# Mutating a nanobody against the ATP synthase epsilon chain

The target was the ATP synthase epsilon chain: MALTVRVIAPDKTVWDSSAEEVILPSTTGQLGILSGHAPLLTALETGVLRVRSDKNWVPIAVMGGFAEIEKNEVTILVNGAERGESIDLEAARTAYTEAEAKFAQADQSGSKQEQLQATQALKRARARLQAAGGQA

The starting nanobody, numbered sequentially like the target: QVKLQQSGGGLVQPGGSLRLSCAASESFSNIIAEGWYRQAPGNQRELVATITLFGTTYYADSVKGRFTISRDNAKNTVYLQMNNLEPGDTAVYYCNLVLRIGPGNLKFYWGQGTQVTVSS

In silico complex, binder last:
């Protein structure tokens, strides 16, 4: 049994192939999709999308968007996406630490705008680190 | 017990300079940021400057170009060089350390505060 999966960002299609399972970073939590899933439209958080193909999980960092499921087709439209294998792990560790530091200091400030910006930057950096195989 | 000892404040005329120091009582391998905040009476604490583990610096727009944060790792000390001071810079200044104590877990240490007064 197979799904047809497309992961589409503004600049490219990051995945366009069959898959056995997809785990979505839905705004309501992680959501697993298998063949036969009921129709669904869900918003996605910035996080790690996981696609199981040939019994292997492929992690993809995604930057918010939507997923639509219908008739074993999973269409994932996101504001940005990177396959984990294409992410430099050590660069991602450094970027995560920098984002965490900025978030920590913004969190202690009185600036709501700065706090929101730092939160989004931290989510992006965490997703990329996790997709690259690092711990966050 | 970690202590952050601040020094270097005082009274200065507009246009003058001060250098604030913040010395930690011990070194840490898990510091991810150090920073300076200020608080004027009746206001929220404002982030002024921060320096990260990798030496990247960030400044509030109100002090950019006038203030410089720096670190001396041998002395466990962070500095804030404040130039071209204005009356609006009058506040109590606090330094902090941010430690990563676990995944998603941060701990903050704060200095005792140093008064800076800019008045003619």

Every structure and binding outcome here came from computation, and none was measured in an experiment.

## Trial 1: F54W

F54W, in the nanobody's CDR2, made predicted binding much weaker than that of the starting sequence, which remained the working design. The original phenylalanine rested against T94, T97 and E98 on a helical stretch of the target. With tryptophan there, the complex could not be modelled reliably, so no new contacts could be read. The larger double ring may have been too bulky for this spot.

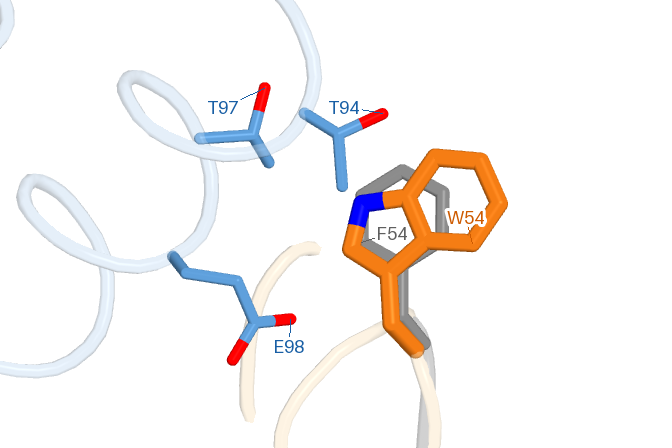
F54W beside target T94, T97 and E98, with the old side chain in gray, the new one in orange and the target's residues in blue. Dashes in these pictures mark polar contacts in a single prediction; the text follows the consensus of the predictions, so the two can differ.

## Trial 2: F54N + N96D

With F54N + N96D, predicted binding was far weaker, and the pair was discarded. The nanobody's F54 had covered target T94, T97 and E98, while its N96, in CDR3, had formed a hydrogen bond with target Q105. The variant had no dependable placement on the target. Asparagine offers little nonpolar surface in place of a ring, and aspartate adds a charge while giving up the amide's ability to donate a hydrogen bond. Either could have been responsible.

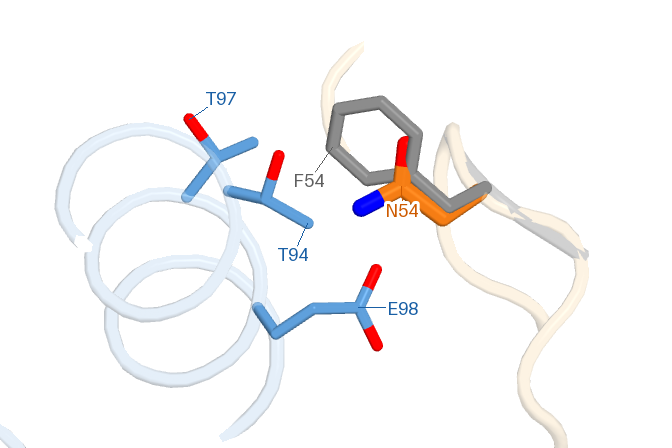
The F54N mutation and target residues T94, T97 and E98.

## Trial 3: I32H + T52K

I32H + T52K also weakened predicted binding sharply and was not kept. In CDR1, I32 had lain against target T97, E100 and A101. In CDR2, T52 had hydrogen-bonded to target E98 and touched both E98 and A101. A lysine near a glutamate might look attractive, but the model found no convincing arrangement for this variant. The long lysine may not have fitted, or the more polar histidine may have replaced isoleucine poorly.

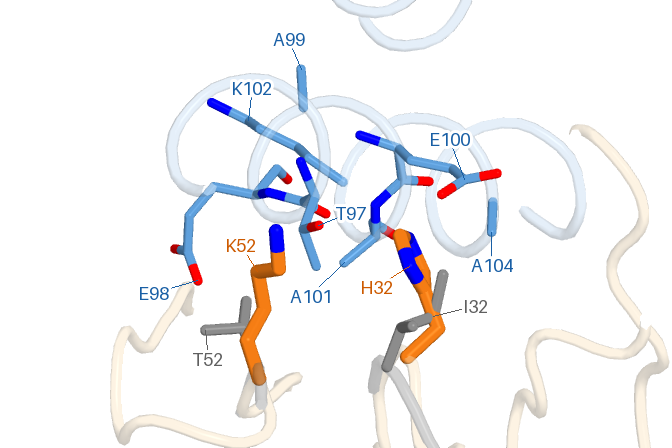
I32H + T52K with target residues T97 through K102 and A104.

## Trial 4: R100A

Predicted binding fell steeply with R100A, so the arginine stayed. This CDR3 residue had made a salt bridge with the target's E100 and a hydrogen bond with its T97. An alanine side chain can do neither, and the modelled complex became uncertain. Because the mutation came alone, it suggested that the arginine's reach and positive charge helped hold the nanobody in place.

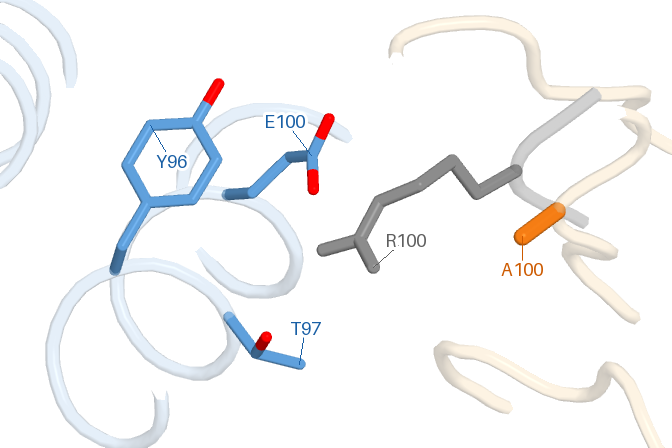
R100A next to target Y96, T97 and E100.

## Trial 5: F54R

F54R gave much weaker predicted binding and was dropped. Arginine could in principle have paired with target E98, yet no trustworthy binding geometry emerged. Phenylalanine had also met target T94 and T97, whose methyl groups offer nonpolar surface. A long, charged side chain was probably a poor substitute there, even with an opposite charge nearby.

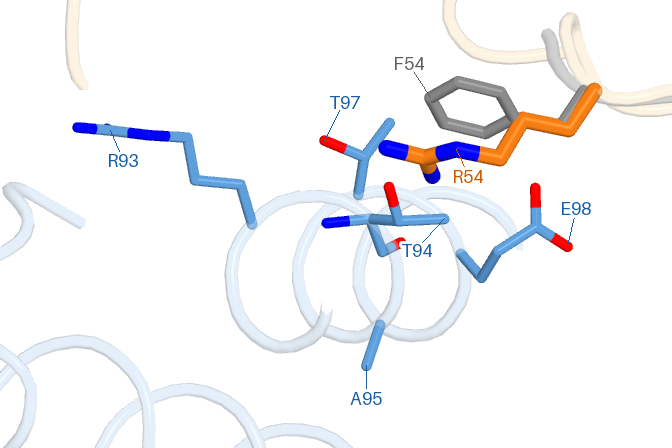
F54R alongside target R93, T94, A95, T97 and E98.

## Trial 6: T52D + F54D

The working design was again retained after T52D + F54D, whose predicted binding was far weaker. Both original nanobody residues had contacted target E98, T52 through a hydrogen bond and F54 through packing. The variant could not be positioned with confidence. Placing two carboxylates beside a glutamate plausibly caused repulsion, on top of removing a hydroxyl donor and a nonpolar ring, though the two mutations could not be judged separately.

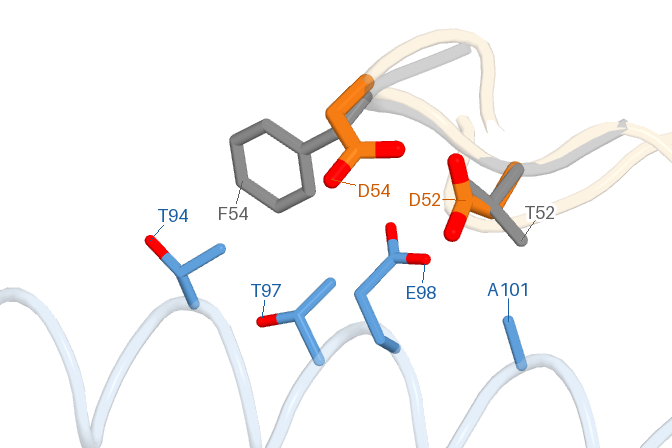
T52D + F54D with target T94, T97, E98 and A101.

## Trial 7: T50N

T50N left predicted binding much weaker and was rejected. The CDR2 threonine had sat against target Q105, which was also contacted by the nanobody's A33, Y37, L47 and N96. Asparagine might have offered another hydrogen bond, but the prediction did not settle on a reliable complex. In such crowded surroundings, the compact, branched shape of threonine may have mattered more than an extra polar group.

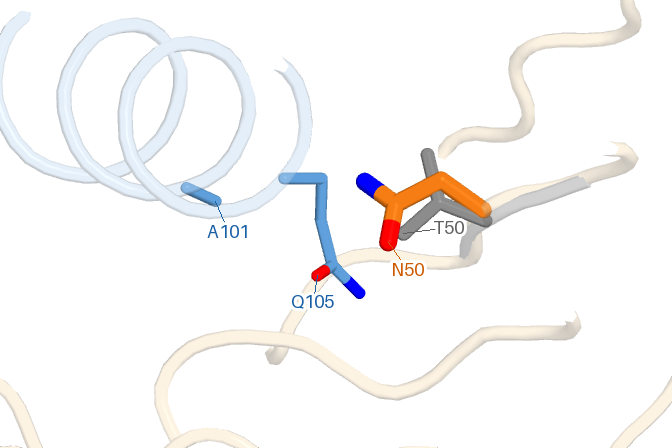
T50N near target A101 and Q105.

## Trial 8: F54I

F54I strengthened predicted binding, and this variant became the working design. Isoleucine kept the packing against target T94 and E98 but no longer reached T97, so the contacts alone did not explain the gain. Together with the results for tryptophan and arginine, and less directly the pairs containing asparagine or aspartate, it suggested that nanobody position 54 favored a nonpolar side chain of moderate size. An aromatic ring was not required.

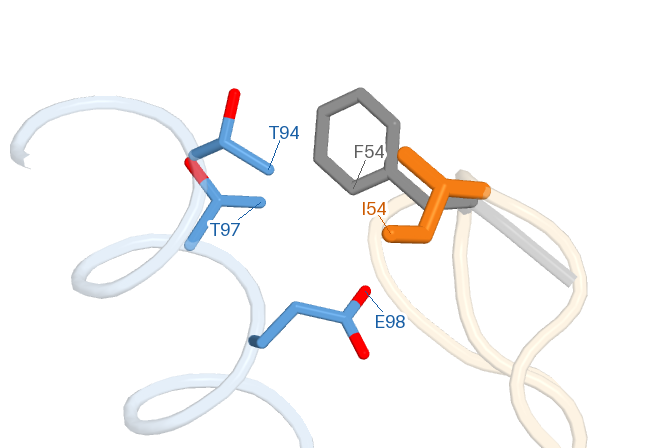
F54I against target T94, T97 and E98.

## Trial 9: T52L

Added to the F54I design, T52L made predicted binding far weaker and was set aside. Threonine had supplied a hydrogen bond to target E98 while fitting against A101. Leucine is larger and has no hydroxyl, and the variant's position on the target was left unresolved. This single mutation supported an inference that the earlier lysine and aspartate pairs had only allowed: the site seemed to need a small hydrogen-bond donor.

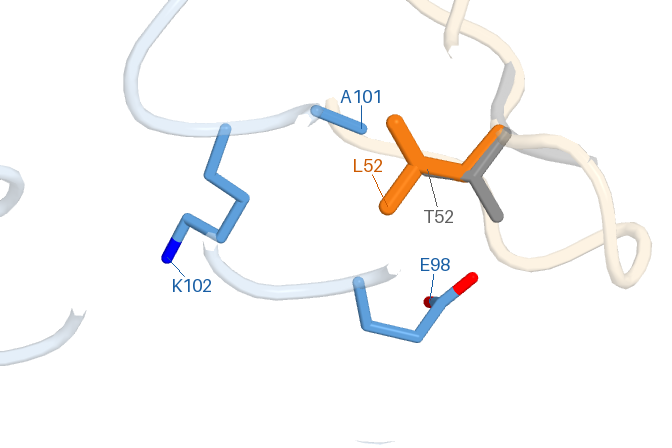
T52L with target E98, A101 and K102.

## Trial 10: T52Y + Y58Q

Much weaker predicted binding followed T52Y + Y58Q, and neither mutation was carried forward. The nanobody's T52 had bonded to target E98, and its Y58, also in CDR2, had leaned on target K102. No credible complex was obtained. Tyrosine retains a hydroxyl at position 52 but holds it much farther from the backbone, while glutamine at 58 removes a broad ring. Either change could have spoiled the fit.

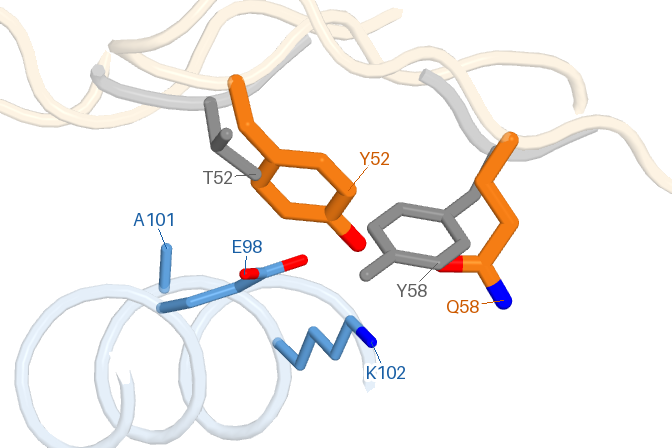
T52Y + Y58Q and target residues E98, A101 and K102.

## Trial 11: Y58R

On its own, Y58R greatly weakened predicted binding, so tyrosine was retained. An aromatic ring is a good partner for the long hydrocarbon stem of a lysine such as target K102. Arginine removed that ring and would have brought a positive charge close to another. This was a plausible cause, although the modelled complex was too uncertain to show it.

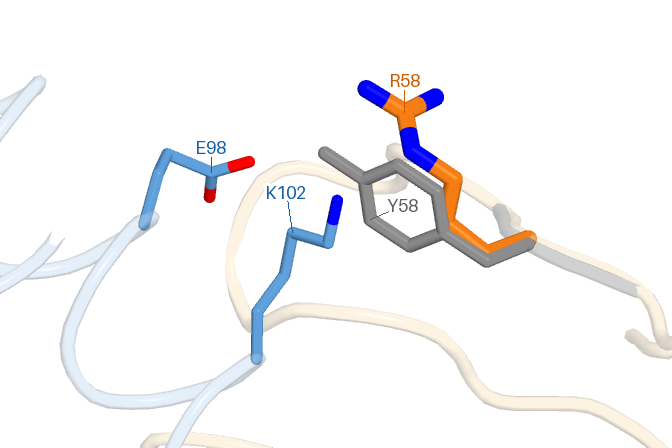
Y58R beside target E98 and K102.

## Trial 12: L106I

L106I, in CDR3, produced much weaker predicted binding and was not adopted. Leucine had touched target E100 and A104, whereas isoleucine touched only E100. The losses spread further: the nanobody's A33 came away from target A101 and Q105, and its T52 stopped packing against A101. The two side chains have the same mass, but isoleucine branches closer to the backbone. That difference may have shifted how the whole nanobody sat on the helix.

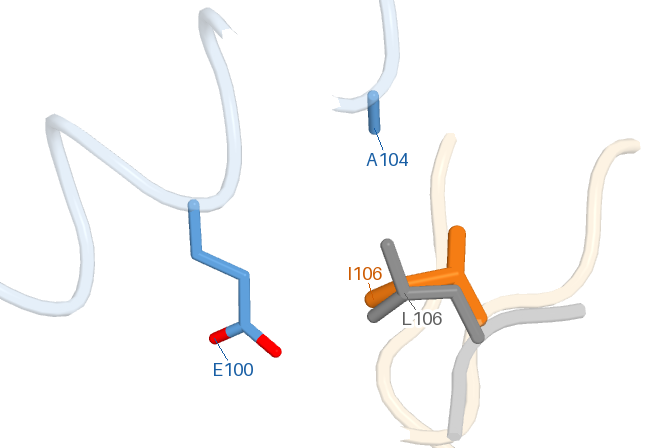
L106I with target E100 and A104.

## Trial 13: L53F + T56K

Predicted binding grew stronger with L53F + T56K, and both CDR2 mutations joined F54I in the working design. L53 had only grazed target T97 and E98, but F53 lay against T94, T97 and E98, the patch that F54 had originally covered. T56 had hydrogen-bonded to target E98, whereas K56 made only marginal contact with it and formed no salt bridge. Meanwhile the nanobody's Y58 gained a hydrogen bond to E98.

The ring's wider coverage, the new tyrosine bond or a longer-range attraction between lysine and glutamate could each have helped. Neither mutation was tried alone, so the gain belonged to the pair.

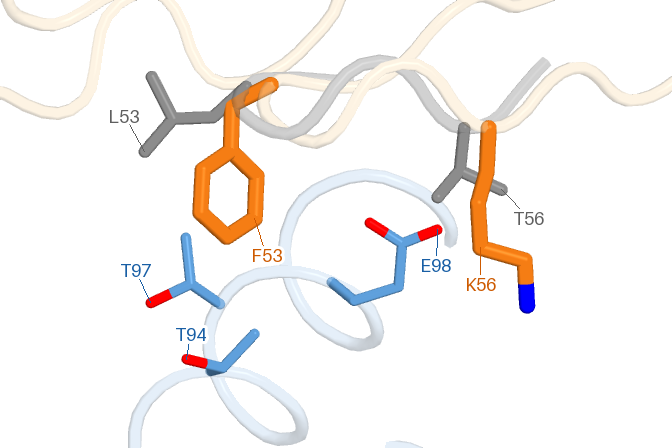
L53F + T56K with target T94, T97 and E98.

## Trial 14: N96S + V98T

N96S + V98T, both in CDR3, weakened predicted binding, and the working design stood. The shorter S96 lost the hydrogen bond that asparagine had made with target Q105 and scarcely reached it. The nanobody's V98 had packed against target A104, while T98 instead hydrogen-bonded to Q105, as did the unchanged T50. These new bonds apparently did not make up for the original bond and the nonpolar contact. A polar group at an interface must give up its bonds to water, so a new hydrogen bond is not automatically a gain.

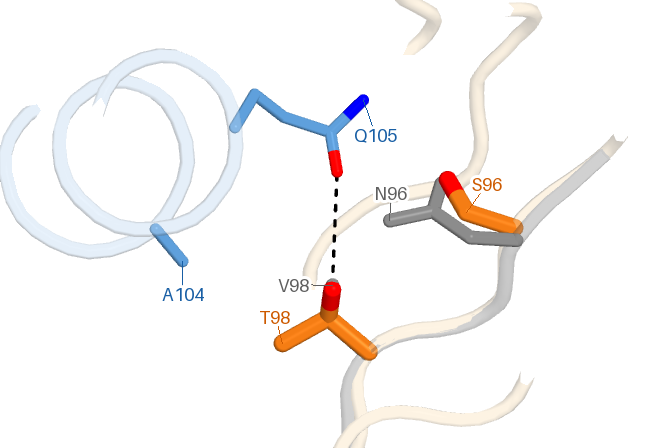
N96S + V98T near target A104 and Q105.

## Trial 15: T50W + Y58F

For T50W + Y58F, predicted binding was far weaker, and the pair was abandoned. The nanobody's T50 had fitted against target Q105, and Y58 now both bonded to target E98 and rested on K102. The variant yielded no reliable bound structure. Tryptophan may have overcrowded the space around Q105, and phenylalanine lacks the hydroxyl needed for the bond to E98. Their separate effects remained unknown.

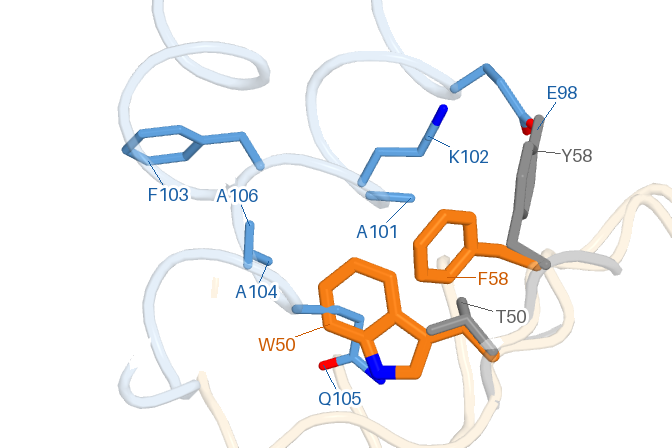
T50W + Y58F with target E98 and residues A101 through A106.

## Trial 16: I32N + L106N

I32N + L106N made predicted binding much weaker, leaving the working design unchanged. The nanobody's I32 had covered target T97, E100 and A101, and L106 in this design touched only E100. With both turned into asparagine, the model could not place the nanobody dependably. The likely cost was the loss of nonpolar surface against the target's methyl groups and the stem of its glutamate, though either mutation might have dominated.

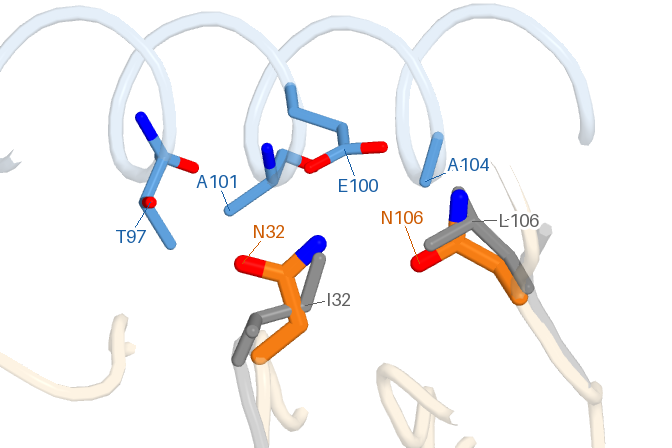
I32N + L106N with target T97, E100, A101 and A104.

## The resulting design

The best design came from trial 13 and carried L53F + F54I + T56K. Its interface was modelled with confidence, and its predicted binding was much stronger than that of the starting nanobody.

Its sequence was: QVKLQQSGGGLVQPGGSLRLSCAASESFSNIIAEGWYRQAPGNQRELVATITFIGKTYYADSVKGRFTISRDNAKNTVYLQMNNLEPGDTAVYYCNLVLRIGPGNLKFYWGQGTQVTVSS

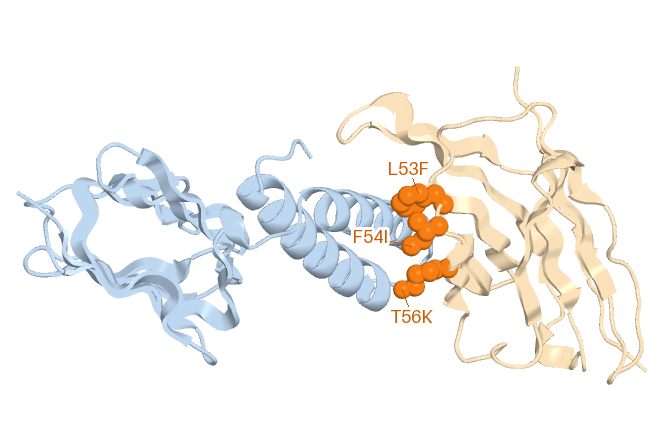
The whole final complex, with the target in pale blue, the nanobody in pale orange and the side chains that differ from the start as orange spheres.

## What the predictions favored for this target

The modelled interface ran along the target's helical residues from T94 to Q108 and into the loop at S109 and G110. At the T94 end, the predictions favored nonpolar cover from the nanobody: a medium-sized isoleucine at 54, and phenylalanine at 53, which arrived together with lysine at 56. Target E98 accepted hydrogen bonds from the small T52 and from Y58, whose ring also lay on target K102. Target E100 paired with the nanobody's R100, arguing for a long, positive side chain there.

Around target T97, E100, A101 and A104, the favored nanobody residues were the nonpolar I32, A33, V98 and L106. Target Q105 took hydrogen bonds from the nanobody's N96 and Y37, with the compact T50 alongside. Farther on, F108 and W110 of the nanobody covered target Q108, while framework Q44 and R45 bonded to the target's backbone at G110 and, for R45, at Q108. The residues near this loop were never mutated, so their importance rested on modelled contacts alone.

The predictions argued against tryptophan or arginine at nanobody position 54, replacing the threonines at 50 and 52, losing R100 or Y58, and even exchanging leucine for isoleucine at 106. Paired mutations also cautioned against acids near target E98 and polar substitutes for nonpolar contacts. Overall, the predictions favored preserving the close-fitting center and adjusting the CDR2 residues at its edge.